A surface that mixes acidic and basic side chains with scattered hydrophobic ones poses an awkward problem for a binder. Covering the greasy spots also strips water from their polar neighbours, which then need new partners. The target here, a PqqD family protein from Actinomycetes, offers just such a surface.

Target sequence: MVTINDNMILIRGLDVTARLAETVAELSDRAAGGVLLETLTGRYVLDSDARMAWLLIDGRRSLGQLLDGVAETSGLPLEQIRQSTYQLCERLLELGLVEVATAADVDAITSR

The starting design, a 64-residue minibinder with two helices: SPYSPGEAEEIERPAAPERKRYREINGVLARIEAALRRAGDAEGAAEIRRLRIEVYLEFAPYFP

All structures here are models, and every change in binding is a computed estimate that no experiment has checked. Each candidate is made from the best design so far, the incumbent, and judged against it. Replacements carry forward only when a candidate takes over that role.

The first candidate, R49G, is predicted to impair binding severely. In the starting design, Arg49 reaches from the second helix to form salt bridges with the target's Glu99 and Asp105. With glycine there, the binder cannot be placed reliably on the target. Losing the charge pairing is a likely cause, though flexible glycine may also loosen the helix.

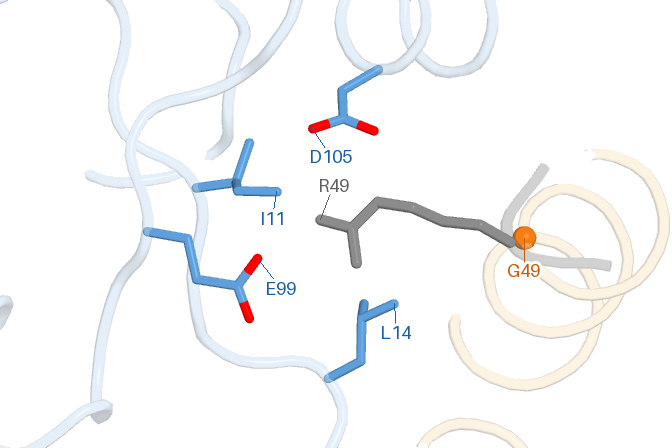
R49G overlaid on the earlier pose, with the old side chain in gray, the new residue in orange, and target Ile11, Leu14, Glu99 and Asp105 in blue. Only one of the repeated predictions is pictured each time, with dashes for its possible hydrogen bonds; the text follows the consensus of the predictions, so the two can differ.

E9R, a charge reversal in the first helix, is expected to enhance affinity, and this candidate becomes the incumbent. Glu9 shares a backbone hydrogen bond with target Val45, whereas Arg9 only grazes target Arg43, Tyr44 and Val45. These sparse contacts do not explain the gain.

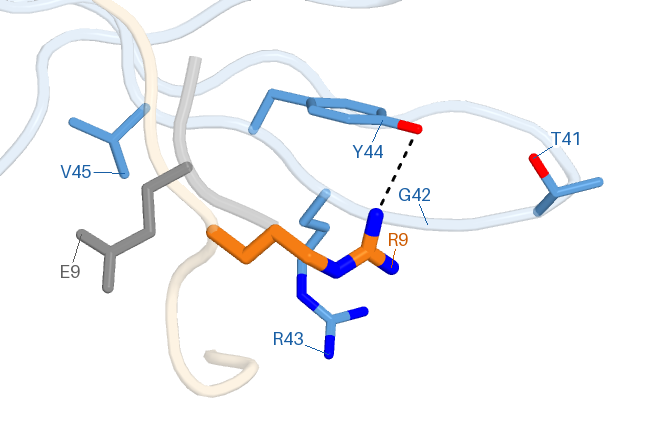
E9R beside target Arg43, Tyr44 and Val45, with the old binder overlaid on the new pose.

Together, S4A, R13K and R52K are expected to reduce affinity sharply. Binder position 4 keeps its backbone hydrogen bond to target Asp49, and position 13 leaves the like-charged target Arg19 to skim Thr41, Gly42 and Arg43. Lys52 still rests against target Leu14, but both its predecessor's salt bridge and binder Asn26's hydrogen bond to target Asp15 disappear. New packing by binder Tyr3, Glu10 and Ile11 does not compensate. The losses at Asp15 are a plausible cause, although the three replacements cannot be separated.

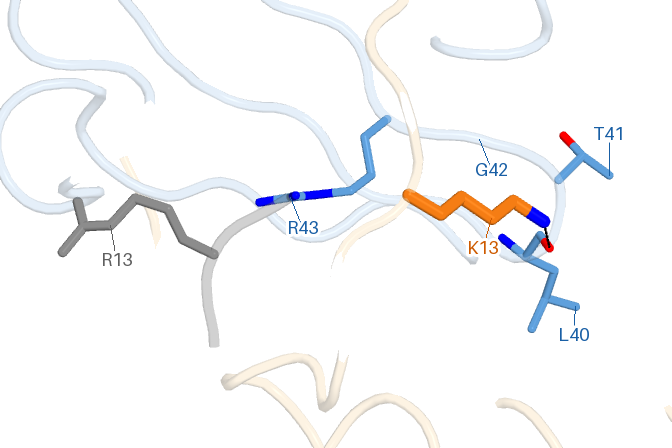
R13K near target Thr41, Gly42 and Arg43, with the old binder overlaid on the new pose.

At the binder's C-terminus, P64V is predicted to impair binding greatly. Pro64 nestles against target Ala18, Arg19 and Leu20 while its backbone hydrogen-bonds to Arg12 and Trp54. Valine retains most of this and adds a backbone bond to Ala18, but loses the one to Trp54. Proline's ring may hold the end of the chain in a geometry that valine cannot match.

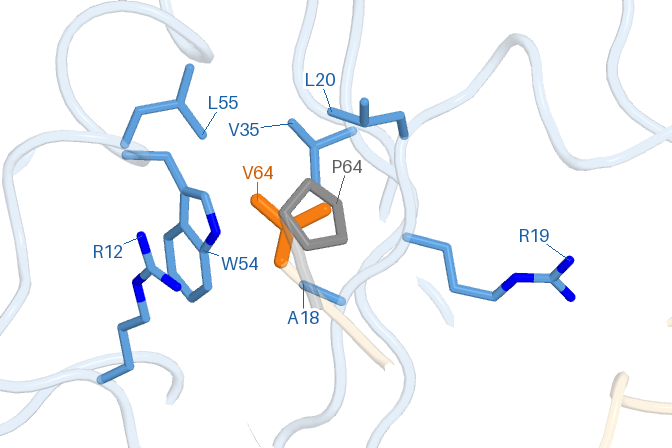
P64V among target Arg12, Ala18, Arg19, Leu20 and Trp54.

A candidate combining E10W, R13V and F63E leaves predicted affinity about the same, so the incumbent stays. Trp10 lies against target Thr41, Gly42 and Tyr44, Val13 meets target Glu26 and Arg43, and binder Glu18 gains a salt bridge to target Arg19. In the tail, however, Glu63 gives up phenylalanine's packing against target Thr17, and Pro64 loses its hold on target Arg12 and Ala18. Gains at one end may cancel losses at the other.

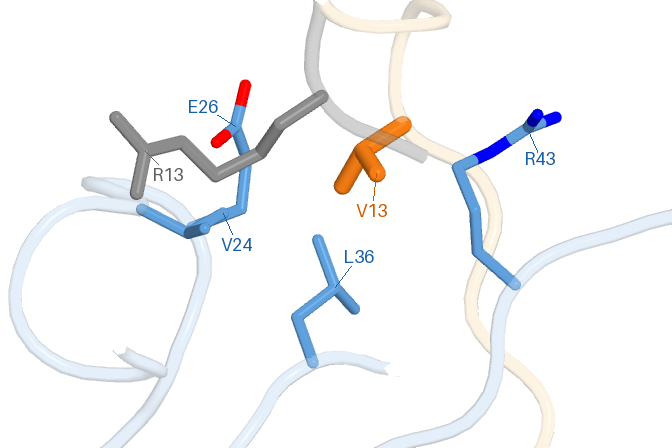
R13V near target Val24, Glu26, Leu36 and Arg43, with the old binder overlaid on the new pose.

The trio A35E, P61I and F63M is predicted to improve binding, and all three carry forward. Binder positions 35 and 61 make no lasting contact with the target before or after. Met63 preserves phenylalanine's contact with target Thr17 and also reaches Ala18. A flexible, nonpolar side chain may follow this strand better than a rigid ring, but the credit belongs to the set.

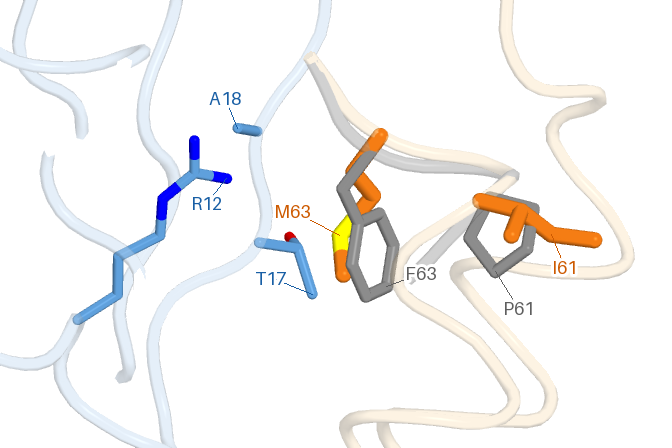
F63M and P61I, shown with target Arg12, Thr17 and Ala18.

With E58L, affinity is expected to fall steeply. Glu58, on the second helix, has no consistent target partner, and leucine merely brushes target Arg112. Farther away, binder residues 8 to 10 gain contacts with target Tyr44 and Val45, while Met63 leaves target Ala18 and the binder's Arg19 separates from the target's Arg19. Nothing at position 58 itself accounts for so large a penalty.

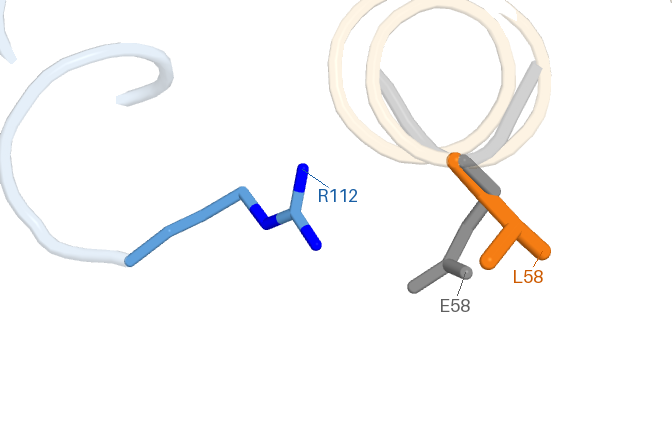
E58L next to target Arg112.

Y56I is predicted to weaken binding drastically. In the incumbent, Tyr56 leans on target Leu14 and hydrogen-bonds to target Arg12, while the isoleucine candidate yields no trustworthy bound arrangement. Tyrosine probably suits this spot because it offers both a broad nonpolar face and a polar tip. Isoleucine has neither the reach nor the hydroxyl.

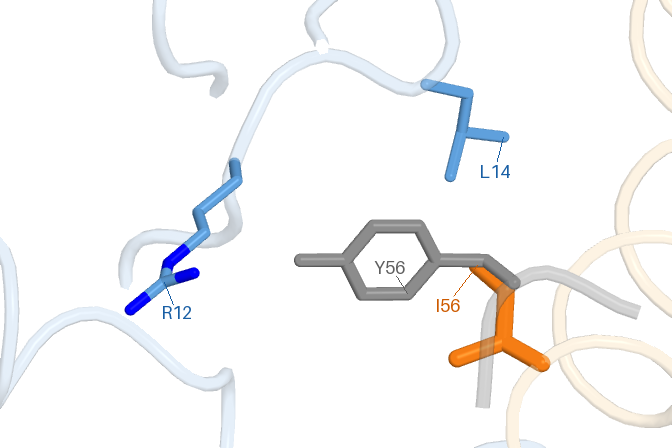
Y56I overlaid on the earlier pose, beside target Arg12 and Leu14.

The replacement P64A is expected to reduce affinity by a wide margin. Alanine makes only glancing contact with target Ala18 and Leu20, the backbone hydrogen bonds to target Arg12 and Trp54 vanish, and neighbouring Met63 slips off Ala18. Both valine and alanine lose the Trp54 bond, which suggests that proline contributes shape as well as nonpolar surface.

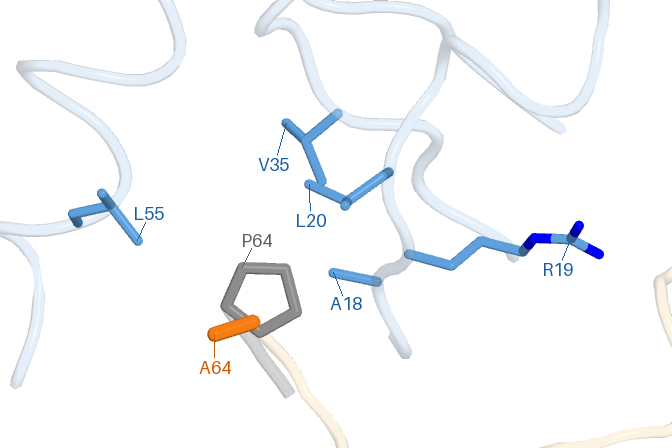
P64A with target Ala18, Arg19, Leu20, Val35 and Leu55.

In the first helix, P14K is predicted to improve binding and is kept. Neither proline nor lysine engages the target consistently here, but the pose shifts: binder Ser1 now hydrogen-bonds to target Glu22, Ala8 settles against that same glutamate, and Tyr3 meets target Leu20. Proline restricts the backbone and interrupts helical hydrogen bonding, so removing it may let the N-terminal segment find a better resting place.

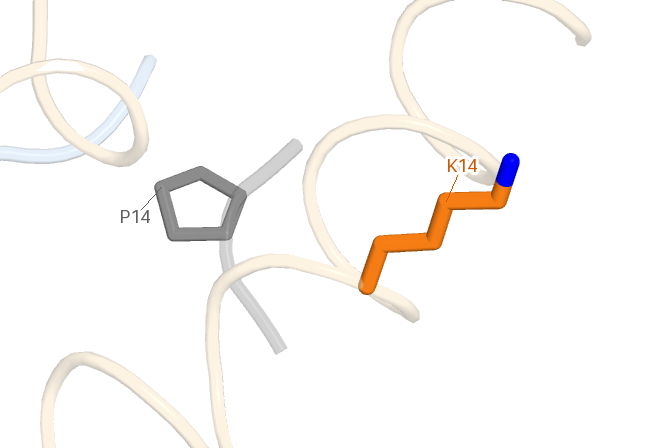
P14K, with the old binder overlaid on the new pose.

Little change in affinity is expected from L57I, which is not adopted. The incumbent's Leu57 lies along target Arg112, whereas isoleucine contacts target Ile109. This looks like an even trade between side chains of equal size.

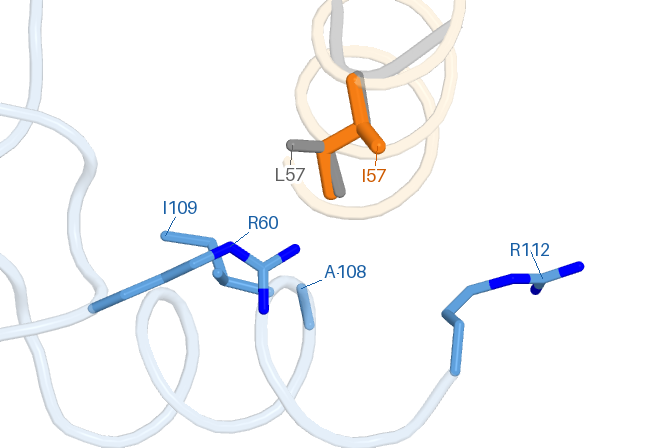
L57I among target Arg60, Ala108, Ile109 and Arg112.

S1F, A8L and R52V are jointly predicted to impair binding. Phe1 exchanges serine's hydrogen bond for packing against target Leu20, Glu22 and Arg51, and Leu8 extends to target Thr23. Val52 still touches target Leu14 but cannot form a salt bridge with Asp15, which also loses its bond to binder Asn26. Binder Ile11 and Tyr22 shed some packing too. The added hydrophobic surface apparently fails to repay these losses, though no single replacement can be blamed.

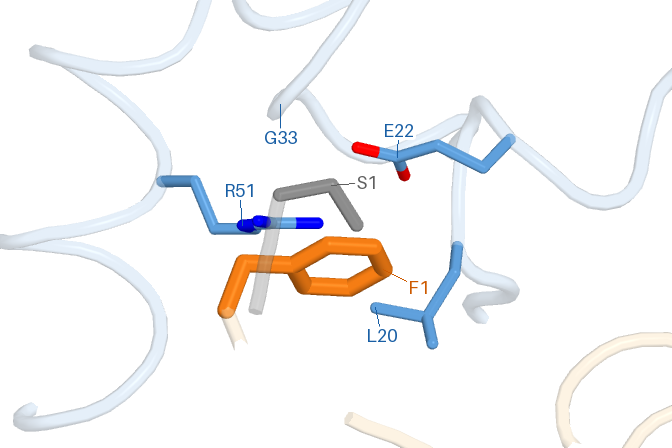
S1F near target Leu20, Glu22, Gly33 and Arg51.

Swapping one aromatic for another, Y22W is expected to reduce affinity substantially. Binder Tyr22 sits against target Thr17 and hydrogen-bonds to the backbone of Leu14. Tryptophan spreads across target Leu14, Asp15 and Thr17 without making that bond, and the binder's N-terminal contacts reshuffle around target Leu20, Glu22 and Thr23. A well-placed hydroxyl seems to be worth more here than a larger ring.

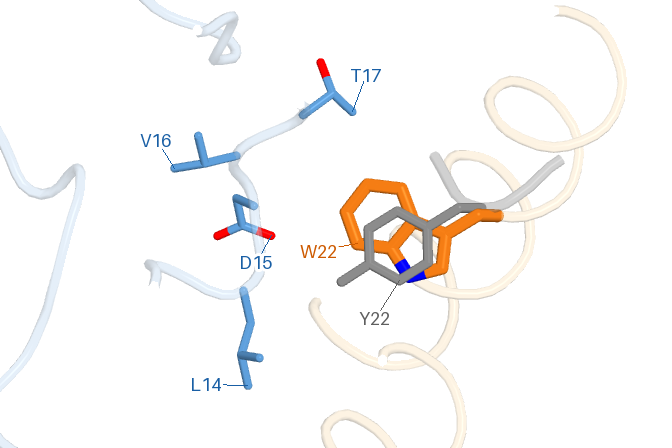
Y22W beside target Leu14, Asp15, Val16 and Thr17.

R9Q makes essentially no difference to predicted binding, and arginine stays. Binder Arg9 only skims target Thr23 in the current pose, while glutamine fits more closely against it. A positive charge therefore seems unnecessary at this position.

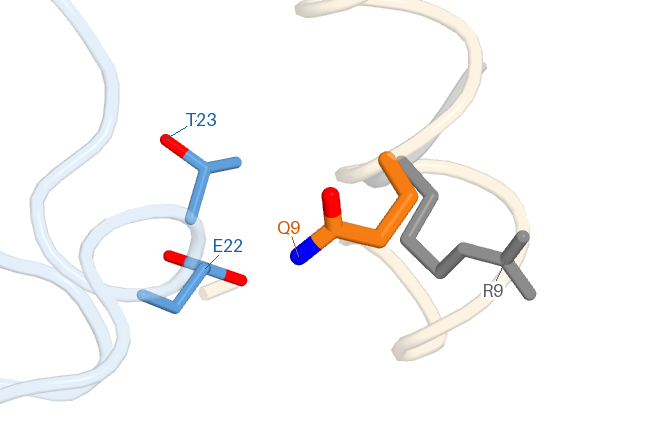
R9Q next to target Glu22 and Thr23.

Affinity is expected to hold steady with L57M, so the incumbent remains. Methionine keeps leucine's contact with target Arg112 and adds target Ile109. With leucine, isoleucine and methionine faring alike, this position appears to accept medium-sized nonpolar side chains of varied shape.

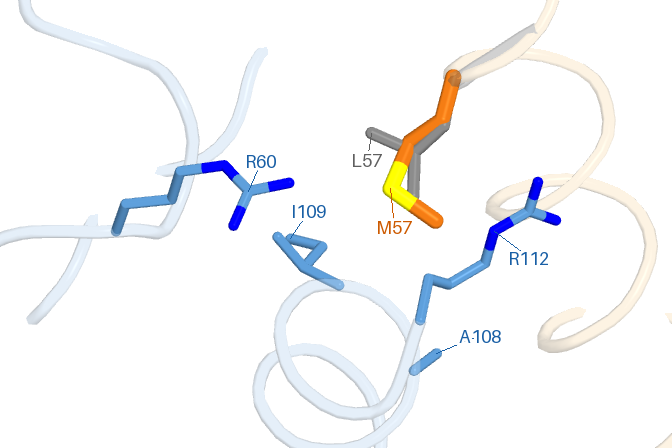
L57M with target Arg60, Ala108, Ile109 and Arg112.

For R50K, the prediction is roughly unchanged binding, and the replacement is set aside. Binder Arg50 forms a salt bridge with target Asp107 and rests on Ala108, while lysine retains only a faint touch of Ala108. Salt bridges exposed to water often contribute little, which may be the case for this one.

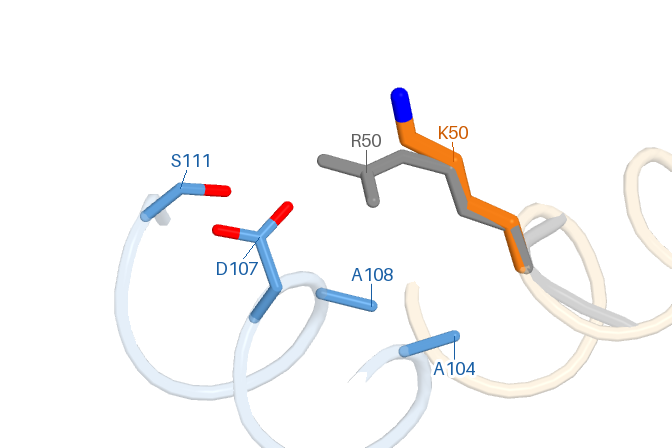
R50K near target Ala104, Asp107, Ala108 and Ser111.

E58L, now made in the incumbent that carries Lys14, is expected to leave affinity much as it is and is not kept. Here binder Glu58 lies against target Arg112 and forms a salt bridge with it, whereas leucine finds no regular partner. The contacts do not explain why this loss is tolerated when the same replacement is so costly in the earlier design. A replacement's effect can evidently depend on the surrounding sequence and pose.

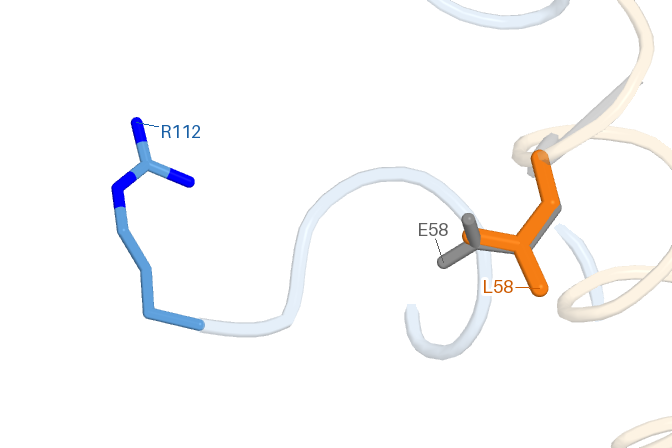
E58L shown with target Arg112.

On its own, R52A is predicted to impair binding. Alanine scarcely reaches target Leu14, and the salt bridge to Asp15 is gone. Binder Asn26 gains packing against Leu14 but loses its hydrogen bond to Asp15, and Pro64 parts from target Val35. That Asn26 bond disappears in the lysine, valine and alanine candidates alike, suggesting that Arg52 organizes a small polar network around the aspartate.

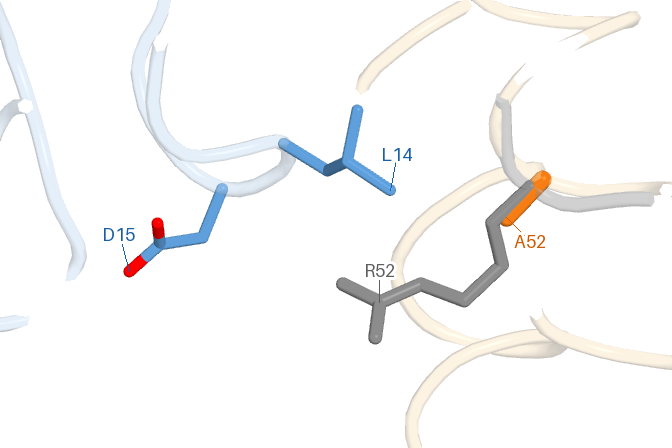
R52A beside target Leu14 and Asp15.

I53L is predicted to be about neutral for binding, and isoleucine is retained. Both side chains fit against target Leu14, Asp105 and Ala108, and leucine also reaches Ile109. Either shape seems to fill this space adequately.

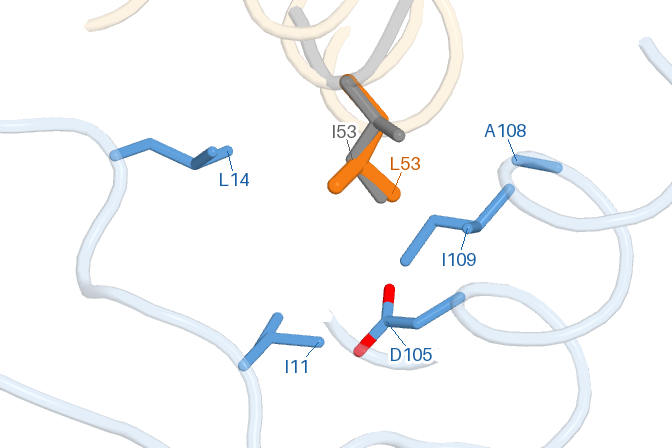
I53L among target Leu14, Asp105, Ala108 and Ile109.

The best design overall carries E9R, P14K, A35E, P61I and F63M, and is predicted to bind far better than the starting design.

Its sequence: SPYSPGEAREIERKAAPERKRYREINGVLARIEAELRRAGDAEGAAEIRRLRIEVYLEFAIYMP

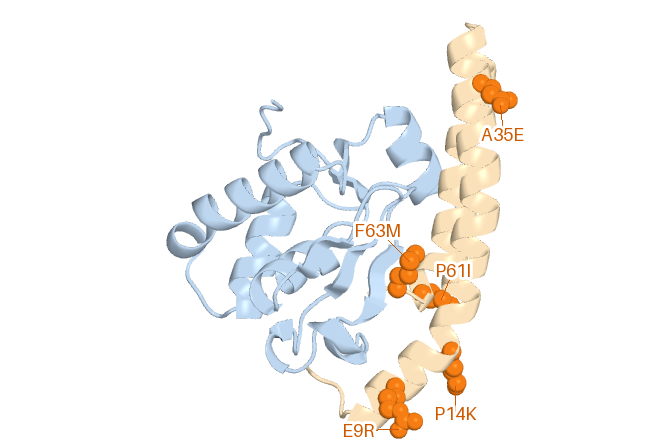
The final complex, with the target in pale blue, the binder in pale orange, and side chains that differ from the start as orange spheres.

The predictions favor a binder that surrounds the target's Leu14 and Asp15 loop with both nonpolar cover and well-placed polar groups. On the binder, that means tyrosine at 22 to bond with the loop's backbone, Asn26 and Arg52 to engage Asp15, and tyrosine at 56 to span target Leu14 and Arg12. They also favor arginine at 49, facing target Glu99 and Asp105, and a terminal proline at 64 that rests on the target strand from Ala18 to Leu20 while its backbone bonds to Arg12 and Trp54.

Elsewhere the models allow more freedom. Binder positions 53 and 57 accept similar aliphatic side chains, 50 accepts lysine, and 9 accepts arginine or glutamine. Lysine is preferred to proline at 14, and methionine at 63 is favored as part of a group. What to avoid is shortening the arginines at 49 and 52, replacing the terminal proline, or trading the tyrosines' hydrogen bonds for hydrophobic contact alone.